Engineer: The target is a DUF6894 family protein from Bradyrhizobium, possibly just one domain of it.
Target sequence: MTRYYFDLRDGDIFIKDAEGLELLDIAEAQIEAAEFLCDMVKDISMREALLPGYPMSVEVRQADQIVLILGFTFPKRS
The starting binder is a nanobody, numbered straight along its chain.
Starting binder sequence: QVQLVESGGGLVQAGGSLRLSCAASGSIDKISSMGWYRQAPGKQRELVAAINRIGYITYADSVKGRFTLSRDNAKNTVYLQMNSLKPEDTAVYYCNVRYRGDYWGQGTQVTVSS

Predicted complex (target, then binder):
Amino acid sequence: MTRYYFDLRDGDIFIKDAEGLELLDIAEAQIEAAEFLCDMVKDISMREALLPGYPMSVEVRQADQIVLILGFTFPKRS
Amino acid sequence: QVQLVESGGGLVQAGGSLRLSCAASGSIDKISSMGWYRQAPGKQRELVAAINRIGYITYADSVKGRFTLSRDNAKNTVYLQMNSLKPEDTAVYYCNVRYRGDYWGQGTQVTVSS
Repeated sequence: MTRYYFDLRDGDIFIKDAEGLELLDIAEAQIEAAEFLCDMVKDISMREALLPGYPMSVEVRQADQIVLILGFTFPKRS
Repeated sequence: QVQLVESGGGLVQAGGSLRLSCAASGSIDKISSMGWYRQAPGKQRELVAAINRIGYITYADSVKGRFTLSRDNAKNTVYLQMNSLKPEDTAVYYCNVRYRGDYWGQGTQVTVSS
């Protein structure tokens, strides 16, 4: 069991996870990160925020090191 | 296991206000999200407002500016303050808690008369 922290980034908004979760391994952390990313994507105003270069991600930390970043990338249109 | 106690709801005139409450108990240490969904007759259950354990709050567009979700972490309770209610807000409102899977309250009827 290892404690993982899930920091959320949505444009200029950054929310640091103070508590973390005790999880078995990085694979469980990937699943949790996907769930938290989906929470941000479910916001209907997000459709305009998903343009190229908009920062939307979940940064997973272990022992004060970023071990995974999960986010969206959209191809540039022009 | 998670147990949910909902309160609030009822009949109110358009433009009025109601406050819903949902308290979670049991195995609450790893609750990842708490919030409210609603379902009107013949419609799919839809998200109204939710807050995850990191503190990110999501509102449906139809309620933004009128509804406010808040959480009391000490009581593991979420509150939905519903202002400027409209007839289209009429539905059964369900408390939802995410803890690996979803836990649902029994639902409380909100009826907004014109």
How does it sit?

Analyst: Mostly through CDR2. In the model, the binder's Ile54 and Tyr56 lie against a greasy patch that includes the target's Leu8 and Ile15, and Tyr56 also hydrogen-bonds to Asp10. Arg53 pairs with Asp17, while Asn52 reaches Phe36 and Asp39. CDR1 puts Lys30 on Leu21 and Ser32 on Phe36. From CDR3, Arg98 forms salt bridges with Glu35 and Asp39, though the target's Lys42 is close by with the same charge. Framework Lys64 pairs with Asp43. Everything here, structures and binding outcomes alike, is computed; no laboratory measurement supports it.

Engineer: The first step is K30R, in CDR1. What does the lysine do in the template?

Analyst: Lys30 rests on the target's Leu21. K30R is expected to be a weaker binder, so the template stays. Arg30 still covers Leu21, but elsewhere the binder's Arg98 loses its salt bridge with Glu35. The positive charge at 30 is unchanged, so that lost pairing is the likelier reason.

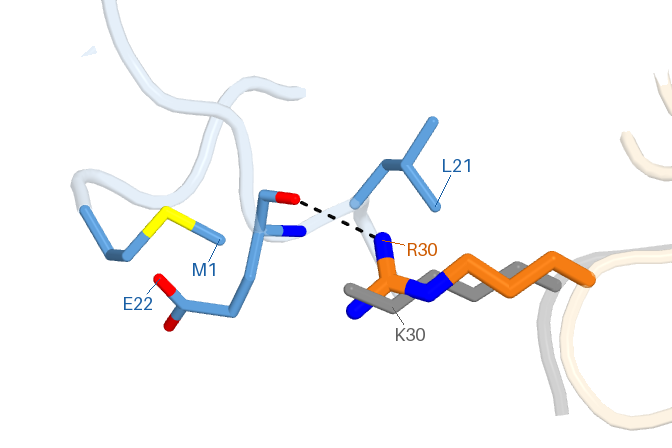
K30R in close-up, with the old side chain in gray, the new one in orange and the target's Met1, Leu21 and Glu22 in blue. Dashes in these pictures mark polar contacts in a single prediction; the discussion ignores those that don't recur across predictions.

Engineer: Next, on the same template, R53L + Y56H + T58E, all in CDR2.

Analyst: Arg53 pairs with Asp17, hydrogen-bonds to the backbone of Gly20 and packs on Gly20, Leu21 and Phe36. Tyr56 covers Leu8, Asp10, Ile15 and Met40 and bonds to Asp10; Thr58 sits on Asp43. The triple mutant is predicted to be very harmful and is dropped. The binder takes up a different pose. Leu53 now packs on Met40 and Asp43, with its backbone hydrogen-bonding to Asp43, while His56 and Glu58 make only marginal contact with Arg47 and Met46. Losing the charge at 53 and the broad ring at 56 may both matter, but the step can't separate them.

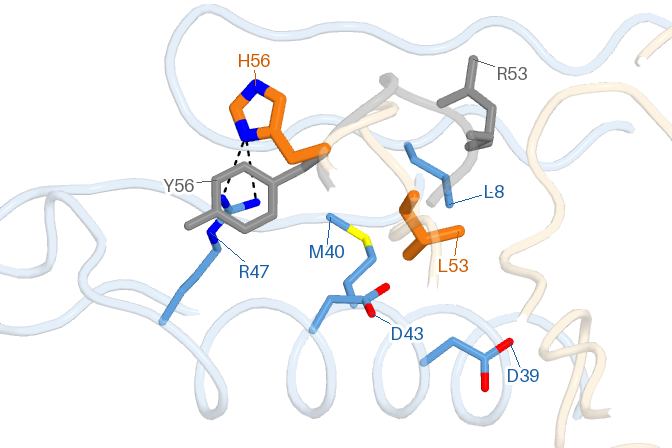
R53L and Y56H in close-up, the old binder laid onto the new pose, with the target's Leu8, Asp39, Met40, Asp43 and Arg47.

Engineer: What about position 53 alone, as R53H?

Analyst: The same arginine contacts are at stake: Asp17, the Gly20 backbone, Leu21 and Phe36. A much weaker binder is expected, and the template is kept. The modelling finds no placement it can trust, so there are no new contacts to read. Histidine is shorter and usually carries little positive charge, which may leave Asp17 without a partner.

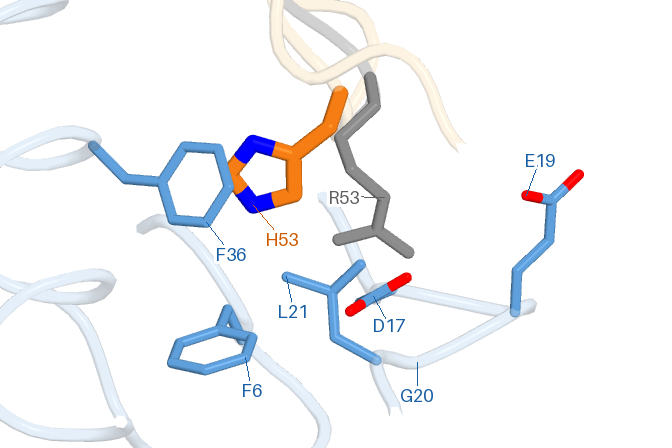
R53H in close-up, the variant laid onto the earlier design's pose, with the target's Asp17, Gly20, Leu21 and Phe36 among the residues drawn.

Engineer: Then R53K, which keeps the charge?

Analyst: Here lysine replaces the arginine that pairs with Asp17 and packs around Leu21. This too is predicted to be very harmful, so Arg53 remains. Again no reliable pose emerges. Positive charge alone seems not to be enough; arginine's larger, flatter end group may be part of what counts, but with no dependable contacts that stays a guess.

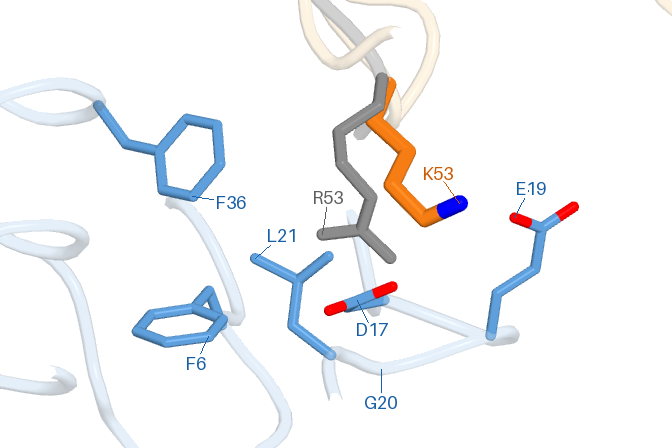
R53K in close-up, the variant laid onto the earlier design's pose, with the target's Asp17, Gly20, Leu21 and Phe36 among the residues drawn.

Engineer: Back to CDR1 with K30Y.

Analyst: Lys30 touches only Leu21 in this template. The tyrosine version is expected to be a weaker binder and isn't carried forward. Tyr30 keeps Leu21 and even gains a hydrogen bond to Glu32. One possible cost is the lost positive charge, since this edge of the target is rich in glutamate.

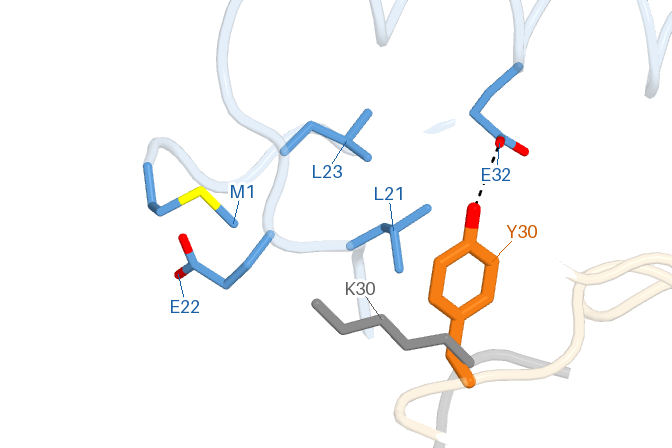
K30Y in close-up, with the target's Met1, Leu21, Glu22, Leu23 and Glu32.

Engineer: And K30H at the same place?

Analyst: The starting point is again Lys30 on Leu21. This mutation is predicted to be very harmful, and the template holds. His30 still meets Leu21, but its neighbors suffer: Ser32 comes off Phe36, and Arg53 loses its hydrogen bond to the Gly20 backbone. Weaker positive charge may contribute, as with tyrosine, though it doesn't explain why histidine fares worse.

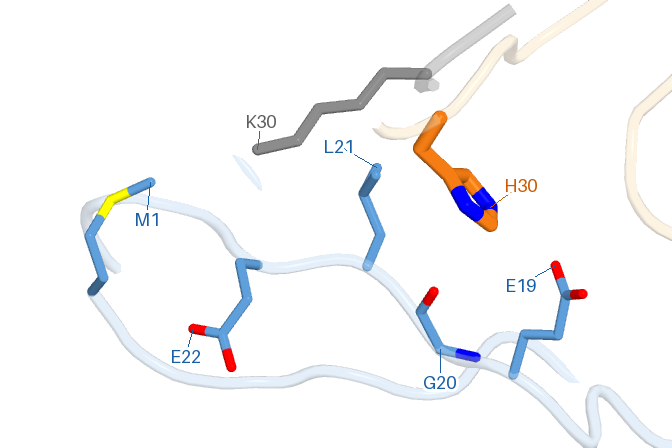
K30H in close-up, with the target's Met1, Glu19, Gly20, Leu21 and Glu22.

Engineer: The next step puts an acid in CDR2: I54E.

Analyst: Ile54 nestles among Leu8, Ile15, Asp17 and Phe36. With glutamate there, the design is expected to be a weaker binder, so isoleucine stays. The pose changes, leaving Glu54 on Ile13 and near Asp10, which has the same negative charge. A charged side chain probably suits neither the greasy pocket nor its acidic rim.

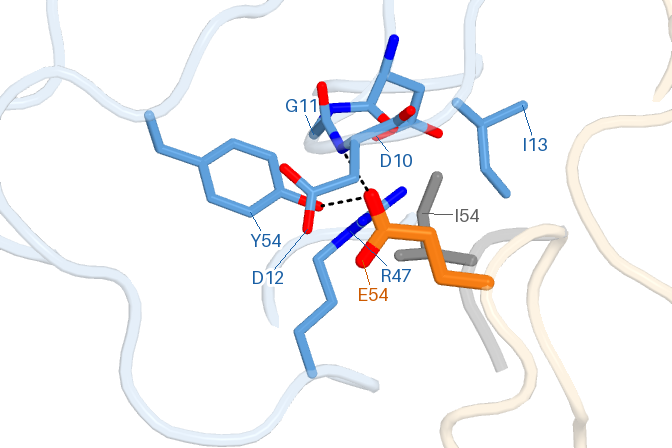
I54E in close-up, the old binder laid onto the new pose, with the target's Asp10, Ile13, Arg47 and Tyr54 among the residues drawn.

Engineer: Y56Q, on its own?

Analyst: Tyr56 packs on Leu8, Asp10, Ile15 and Met40 and hydrogen-bonds to Asp10. Its replacement is predicted to be harmful and is set aside. The binder settles differently, with Gln56 only grazing Arg47. Glutamine is polar but has no ring, so it likely can't cover the greasy patch as tyrosine does.

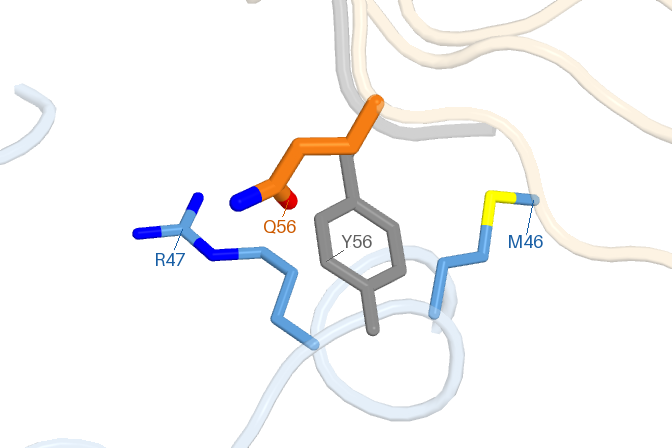
Y56Q in close-up, the old binder laid onto the new pose, with the target's Met46 and Arg47.

Engineer: Now three together: S32N + I54L + T58G.

Analyst: Ser32 lies on Phe36, Ile54 fills the pocket around Leu8 and Ile15, and Thr58 touches Asp43. The combination is expected to be a weaker binder, and none of it is kept. Asn32 holds Phe36 and gains a hydrogen bond to Asp39, and Leu54 repeats isoleucine's contacts, but Gly58 has no lasting contact. The pose also shifts, costing Arg53 its links to Asp17 and Gly20 and Asn52 its bond to Asp39. Those losses may outweigh the gains; which mutation causes them is unclear.

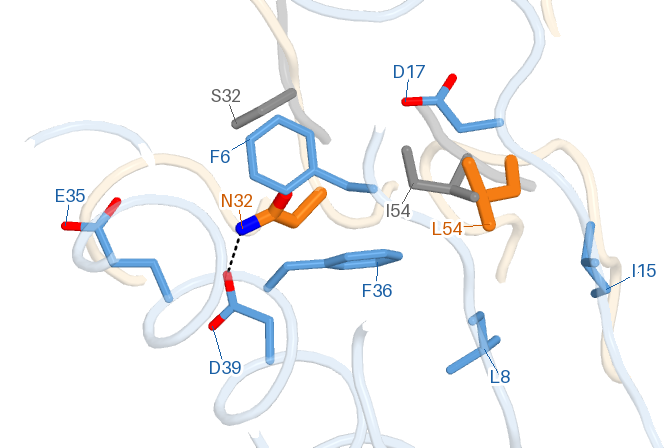
S32N and I54L in close-up, with the target's Leu8, Ile15, Asp17, Phe36 and Asp39 among the residues drawn.

Engineer: Another triple: K30R + R53Y + R98N.

Analyst: Lys30 covers Leu21, Arg53 pairs with Asp17, and Arg98 pairs with Glu35 and Asp39. Together the changes are predicted to be very harmful, so the template is unchanged. No pose is reliable enough to interpret. Two arginines that face target acids are gone, a plausible cause, but the blame can't be divided.

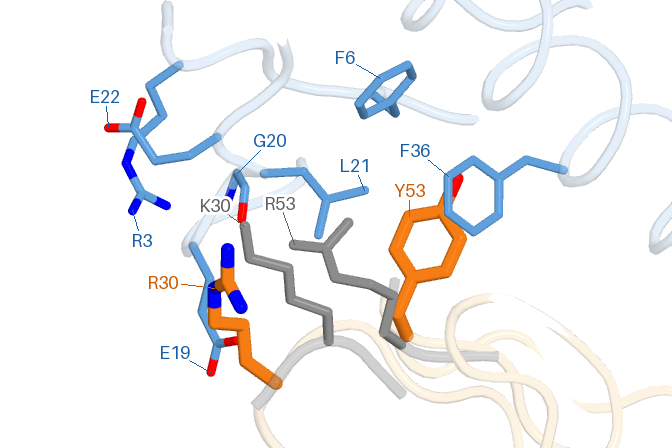
K30R and R53Y in close-up, the variant laid onto the earlier design's pose, with the target's Glu19, Gly20, Leu21 and Phe36 among the residues drawn.

Engineer: K30I + G55N + R98L?

Analyst: Besides Lys30 on Leu21 and Arg98 on its two acids, this changes Gly55, which just brushes Ile15. A much weaker binder is expected, and all three mutations are discarded. The model offers no trustworthy placement. Two positive charges are lost beside an acidic surface, which could be the trouble, though Asn55 might share it.

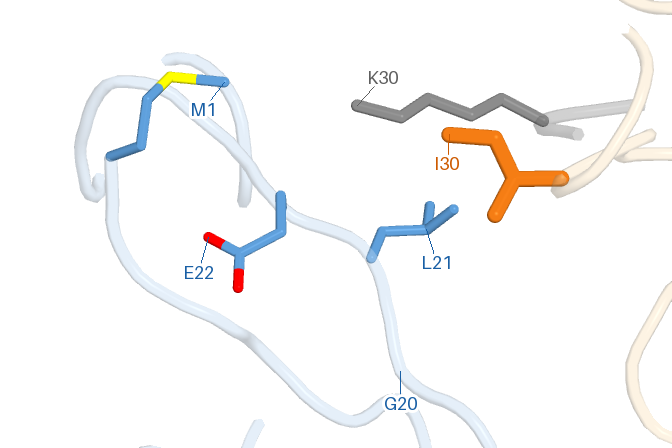
K30I in close-up, the variant laid onto the earlier design's pose, with the target's Met1, Gly20, Leu21 and Glu22.

Engineer: And K30Y + Y56L + R98K?

Analyst: Lys30 is on Leu21, Tyr56 on the greasy patch and Asp10, and Arg98 on Glu35 and Asp39. The result is predicted to be very harmful; the template survives. Once more, the pose is too uncertain to read. Leu56 is greasy but can't hydrogen-bond to Asp10 through its side chain, which may be one cost among several.

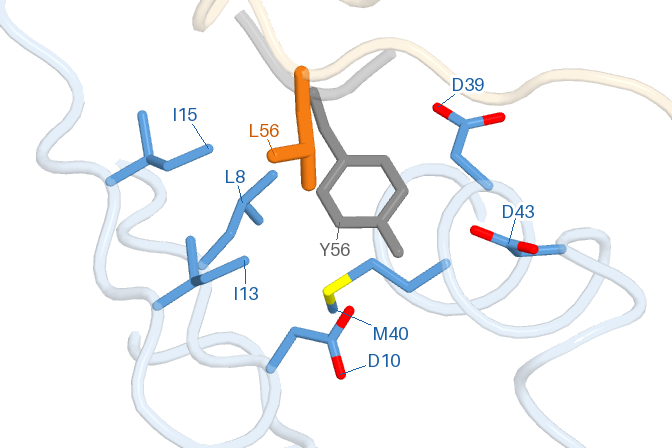
Y56L in close-up, the variant laid onto the earlier design's pose, with the target's Leu8, Asp10, Ile15 and Met40 among the residues drawn.

Engineer: Next is N52Y in CDR2.

Analyst: Asn52 packs on Phe36 and hydrogen-bonds to Asp39. With tyrosine, the design is expected to be a stronger binder, so N52Y becomes part of the template. Tyr52 spreads over Phe36, Asp39 and Met40 and bonds to Asp43. The pose shifts, bringing framework Tyr37 onto Met46 and Asp43 and Leu47 onto Asp43. Some contacts go, including Arg53's bond to Gly20 and Ile54's packing on Leu8. The larger aromatic ring probably more than repays them.

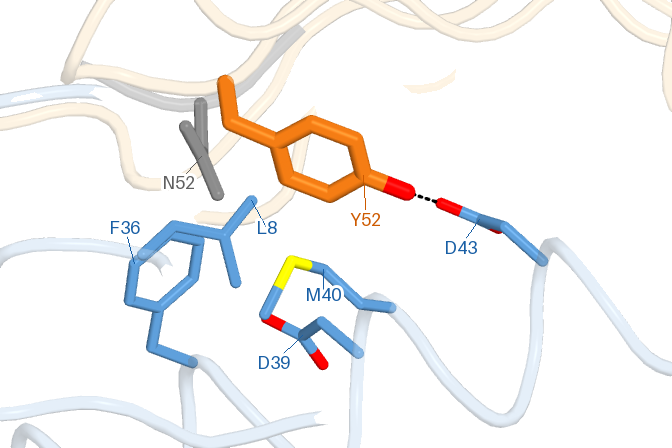
N52Y in close-up, with the target's Leu8, Phe36, Asp39, Met40 and Asp43.

Engineer: With Tyr52 in the template, what does Y52H do?

Analyst: Tyr52 now holds Phe36, Asp39, Met40 and Asp43. Histidine is predicted to be very harmful there, and tyrosine stays. His52 keeps only Phe36. Tyr37 loses Asp43 and Met46, and Leu47 loses Asp43, while Thr58 regains Asp43. Histidine's smaller, more polar ring likely covers too little.

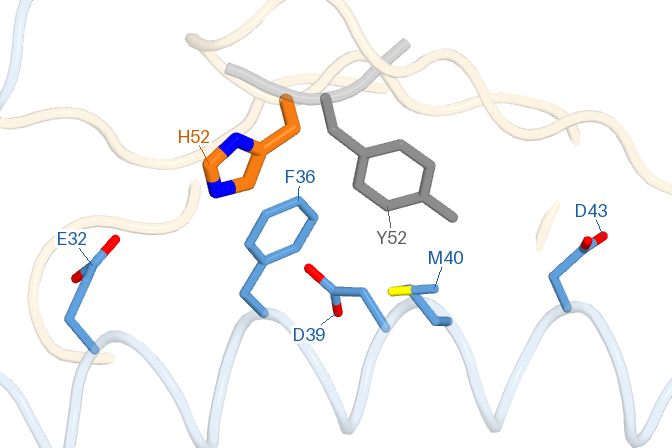
Y52H in close-up, with the target's Glu32, Phe36, Asp39, Met40 and Asp43.

Engineer: Then Y56E + R98N + D102W.

Analyst: In this template Tyr56 packs on Leu8, Ile15 and Met40 and bonds to Asp10. Arg98 packs on Asp39, bonds to its backbone and pairs with Asp43, and Asp102 pairs with Lys42. A much weaker binder is expected, so nothing carries over. There is no dependable pose. Glu56 would bring negative charge toward Asp10, and two salt bridges lose their binder side; any of these could hurt.

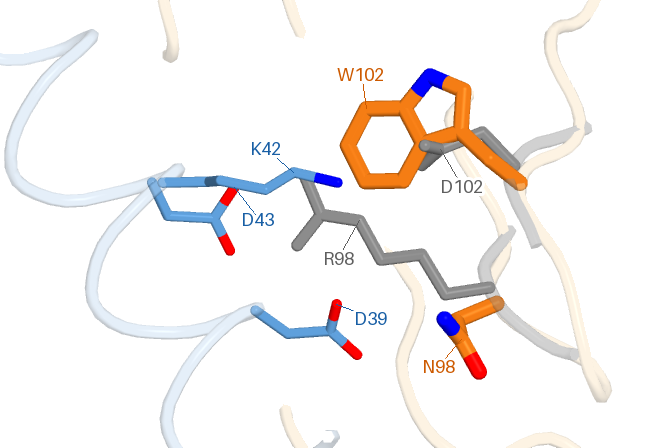
R98N and D102W in close-up, the variant laid onto the earlier design's pose, with the target's Asp39, Lys42 and Asp43.

Engineer: Y52A strips position 52 right down.

Analyst: It removes the ring that lies on Phe36, Asp39 and Met40 and bonds to Asp43. The mutation is predicted to be very harmful and is rejected. The model can't place the variant with confidence. Alanine is probably just too small to replace that coverage.

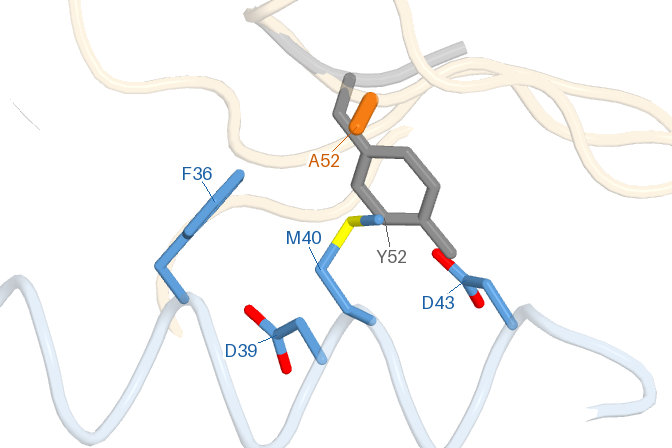
Y52A in close-up, with the target's Phe36, Asp39, Met40 and Asp43.

Engineer: Now K30R + S32R in CDR1, plus Y99H in CDR3.

Analyst: Since the pose shift, Lys30 pairs with Glu19 as well as covering Leu21. Ser32 hardly reaches Glu32 and Asp39, and Tyr99 has no steady contact. The trio is expected to be a stronger binder, and all three join the template. Arg30 keeps Leu21 and pairs with Glu32; Arg32 packs on Glu35 and pairs with Asp39. His99 still touches nothing. Added positive charge against an acidic helix is the likely benefit, but the step doesn't isolate any one mutation, and K30R alone looked harmful in the original template.

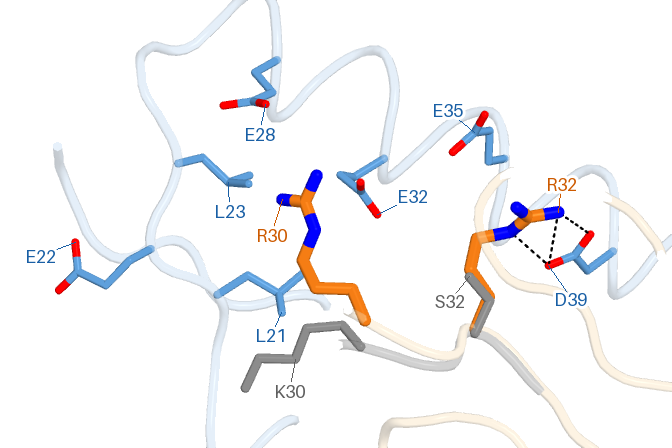
K30R and S32R in close-up, with the target's Leu21, Glu28, Glu32, Glu35 and Asp39 among the residues drawn.

Engineer: On that template, Y56W.

Analyst: Tyr56 sits on Leu8, Ile15 and Met40 and bonds to Asp10. Tryptophan is predicted to be helpful, and it is carried forward. Trp56 keeps all of those contacts and adds Ile44 and Met56. Nearby, Tyr52 gains hydrogen bonds to the backbone of Asp39 and Met40, and Arg32 pairs with Glu35. A bigger aromatic surface on a greasy patch is the simplest explanation.

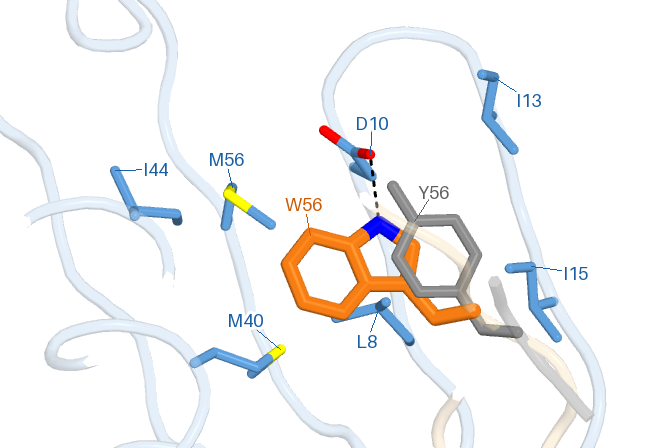
Y56W in close-up, with the target's Leu8, Asp10, Ile15, Met40, Ile44 and Met56 among the residues drawn.

Engineer: And R98Y, in CDR3?

Analyst: Arg98 packs on Asp39 and pairs with both Asp39 and Asp43, despite nearby Lys42. The tyrosine version is expected to be a much weaker binder, so Arg98 stays. Tyr98 barely meets Asp39, and Tyr37 loses Asp43 and Met46. Tyrosine has no positive charge to offer the two aspartates, which probably costs more than the relief near Lys42 returns.

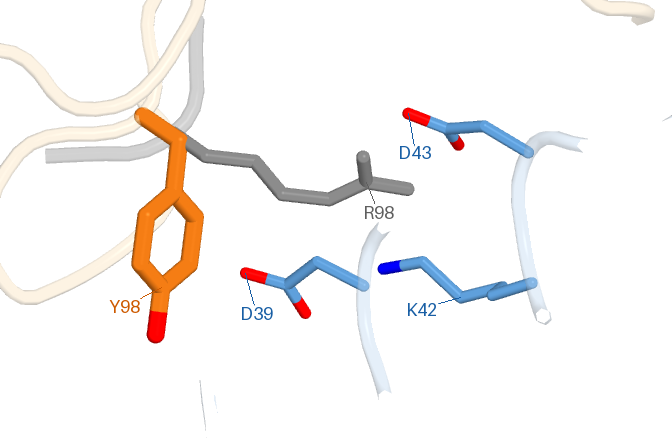
R98Y in close-up, with the target's Asp39, Lys42 and Asp43.

Engineer: So which design comes out best overall?

Analyst: The one carrying N52Y + K30R + S32R + Y99H + Y56W. It is predicted to be a far stronger binder than the starting design, with a confidently modelled interface.
Best design sequence: QVQLVESGGGLVQAGGSLRLSCAASGSIDRIRSMGWYRQAPGKQRELVAAIYRIGWITYADSVKGRFTLSRDNAKNTVYLQMNSLKPEDTAVYYCNVRHRGDYWGQGTQVTVSS

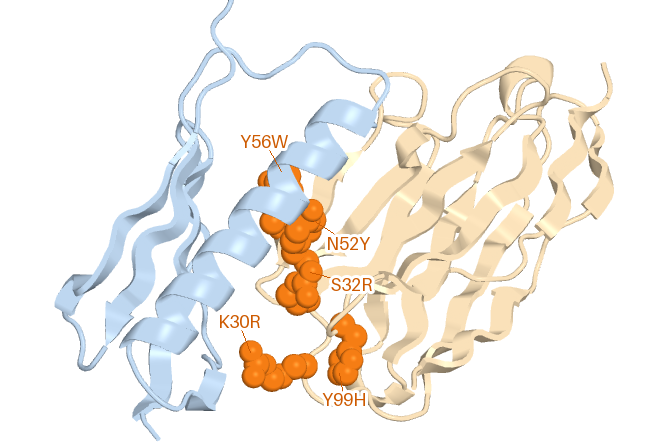
The whole final complex, with the target in pale blue, the binder in pale orange and the side chains that differ from the start as orange spheres.

Engineer: What does this target want from a binder, then?

Analyst: The predictions favor a greasy, aromatic CDR2 with positive charge around it. Position 52 wants tyrosine, over Phe36 and Met40 and within reach of Asp43; asparagine, histidine and alanine all look worse. Position 56 wants a large aromatic that can also bond to Asp10, with tryptophan ahead of tyrosine. Glutamine fails there alone; histidine, leucine and glutamate appear only in failed combinations. Position 54 suits isoleucine, and an acid there is best avoided. Leucine keeps the contacts, but was tried only in a losing group.

For charge, keep arginine at 53, facing Asp17: even lysine is predicted to fail. Keep it at 98 too, facing Asp39 and Asp43; tyrosine fails alone, and the other replacements fail in company. Arginines at 30 and 32 suit the acidic helix as a pair, though their separate shares are unknown and position 30 depends on its surroundings. Avoid trading these positive charges for neutral side chains, or shrinking the rings at 52 and 56. Position 58 remains open, since it changed only alongside others, and nothing in the contacts gives His99 a role.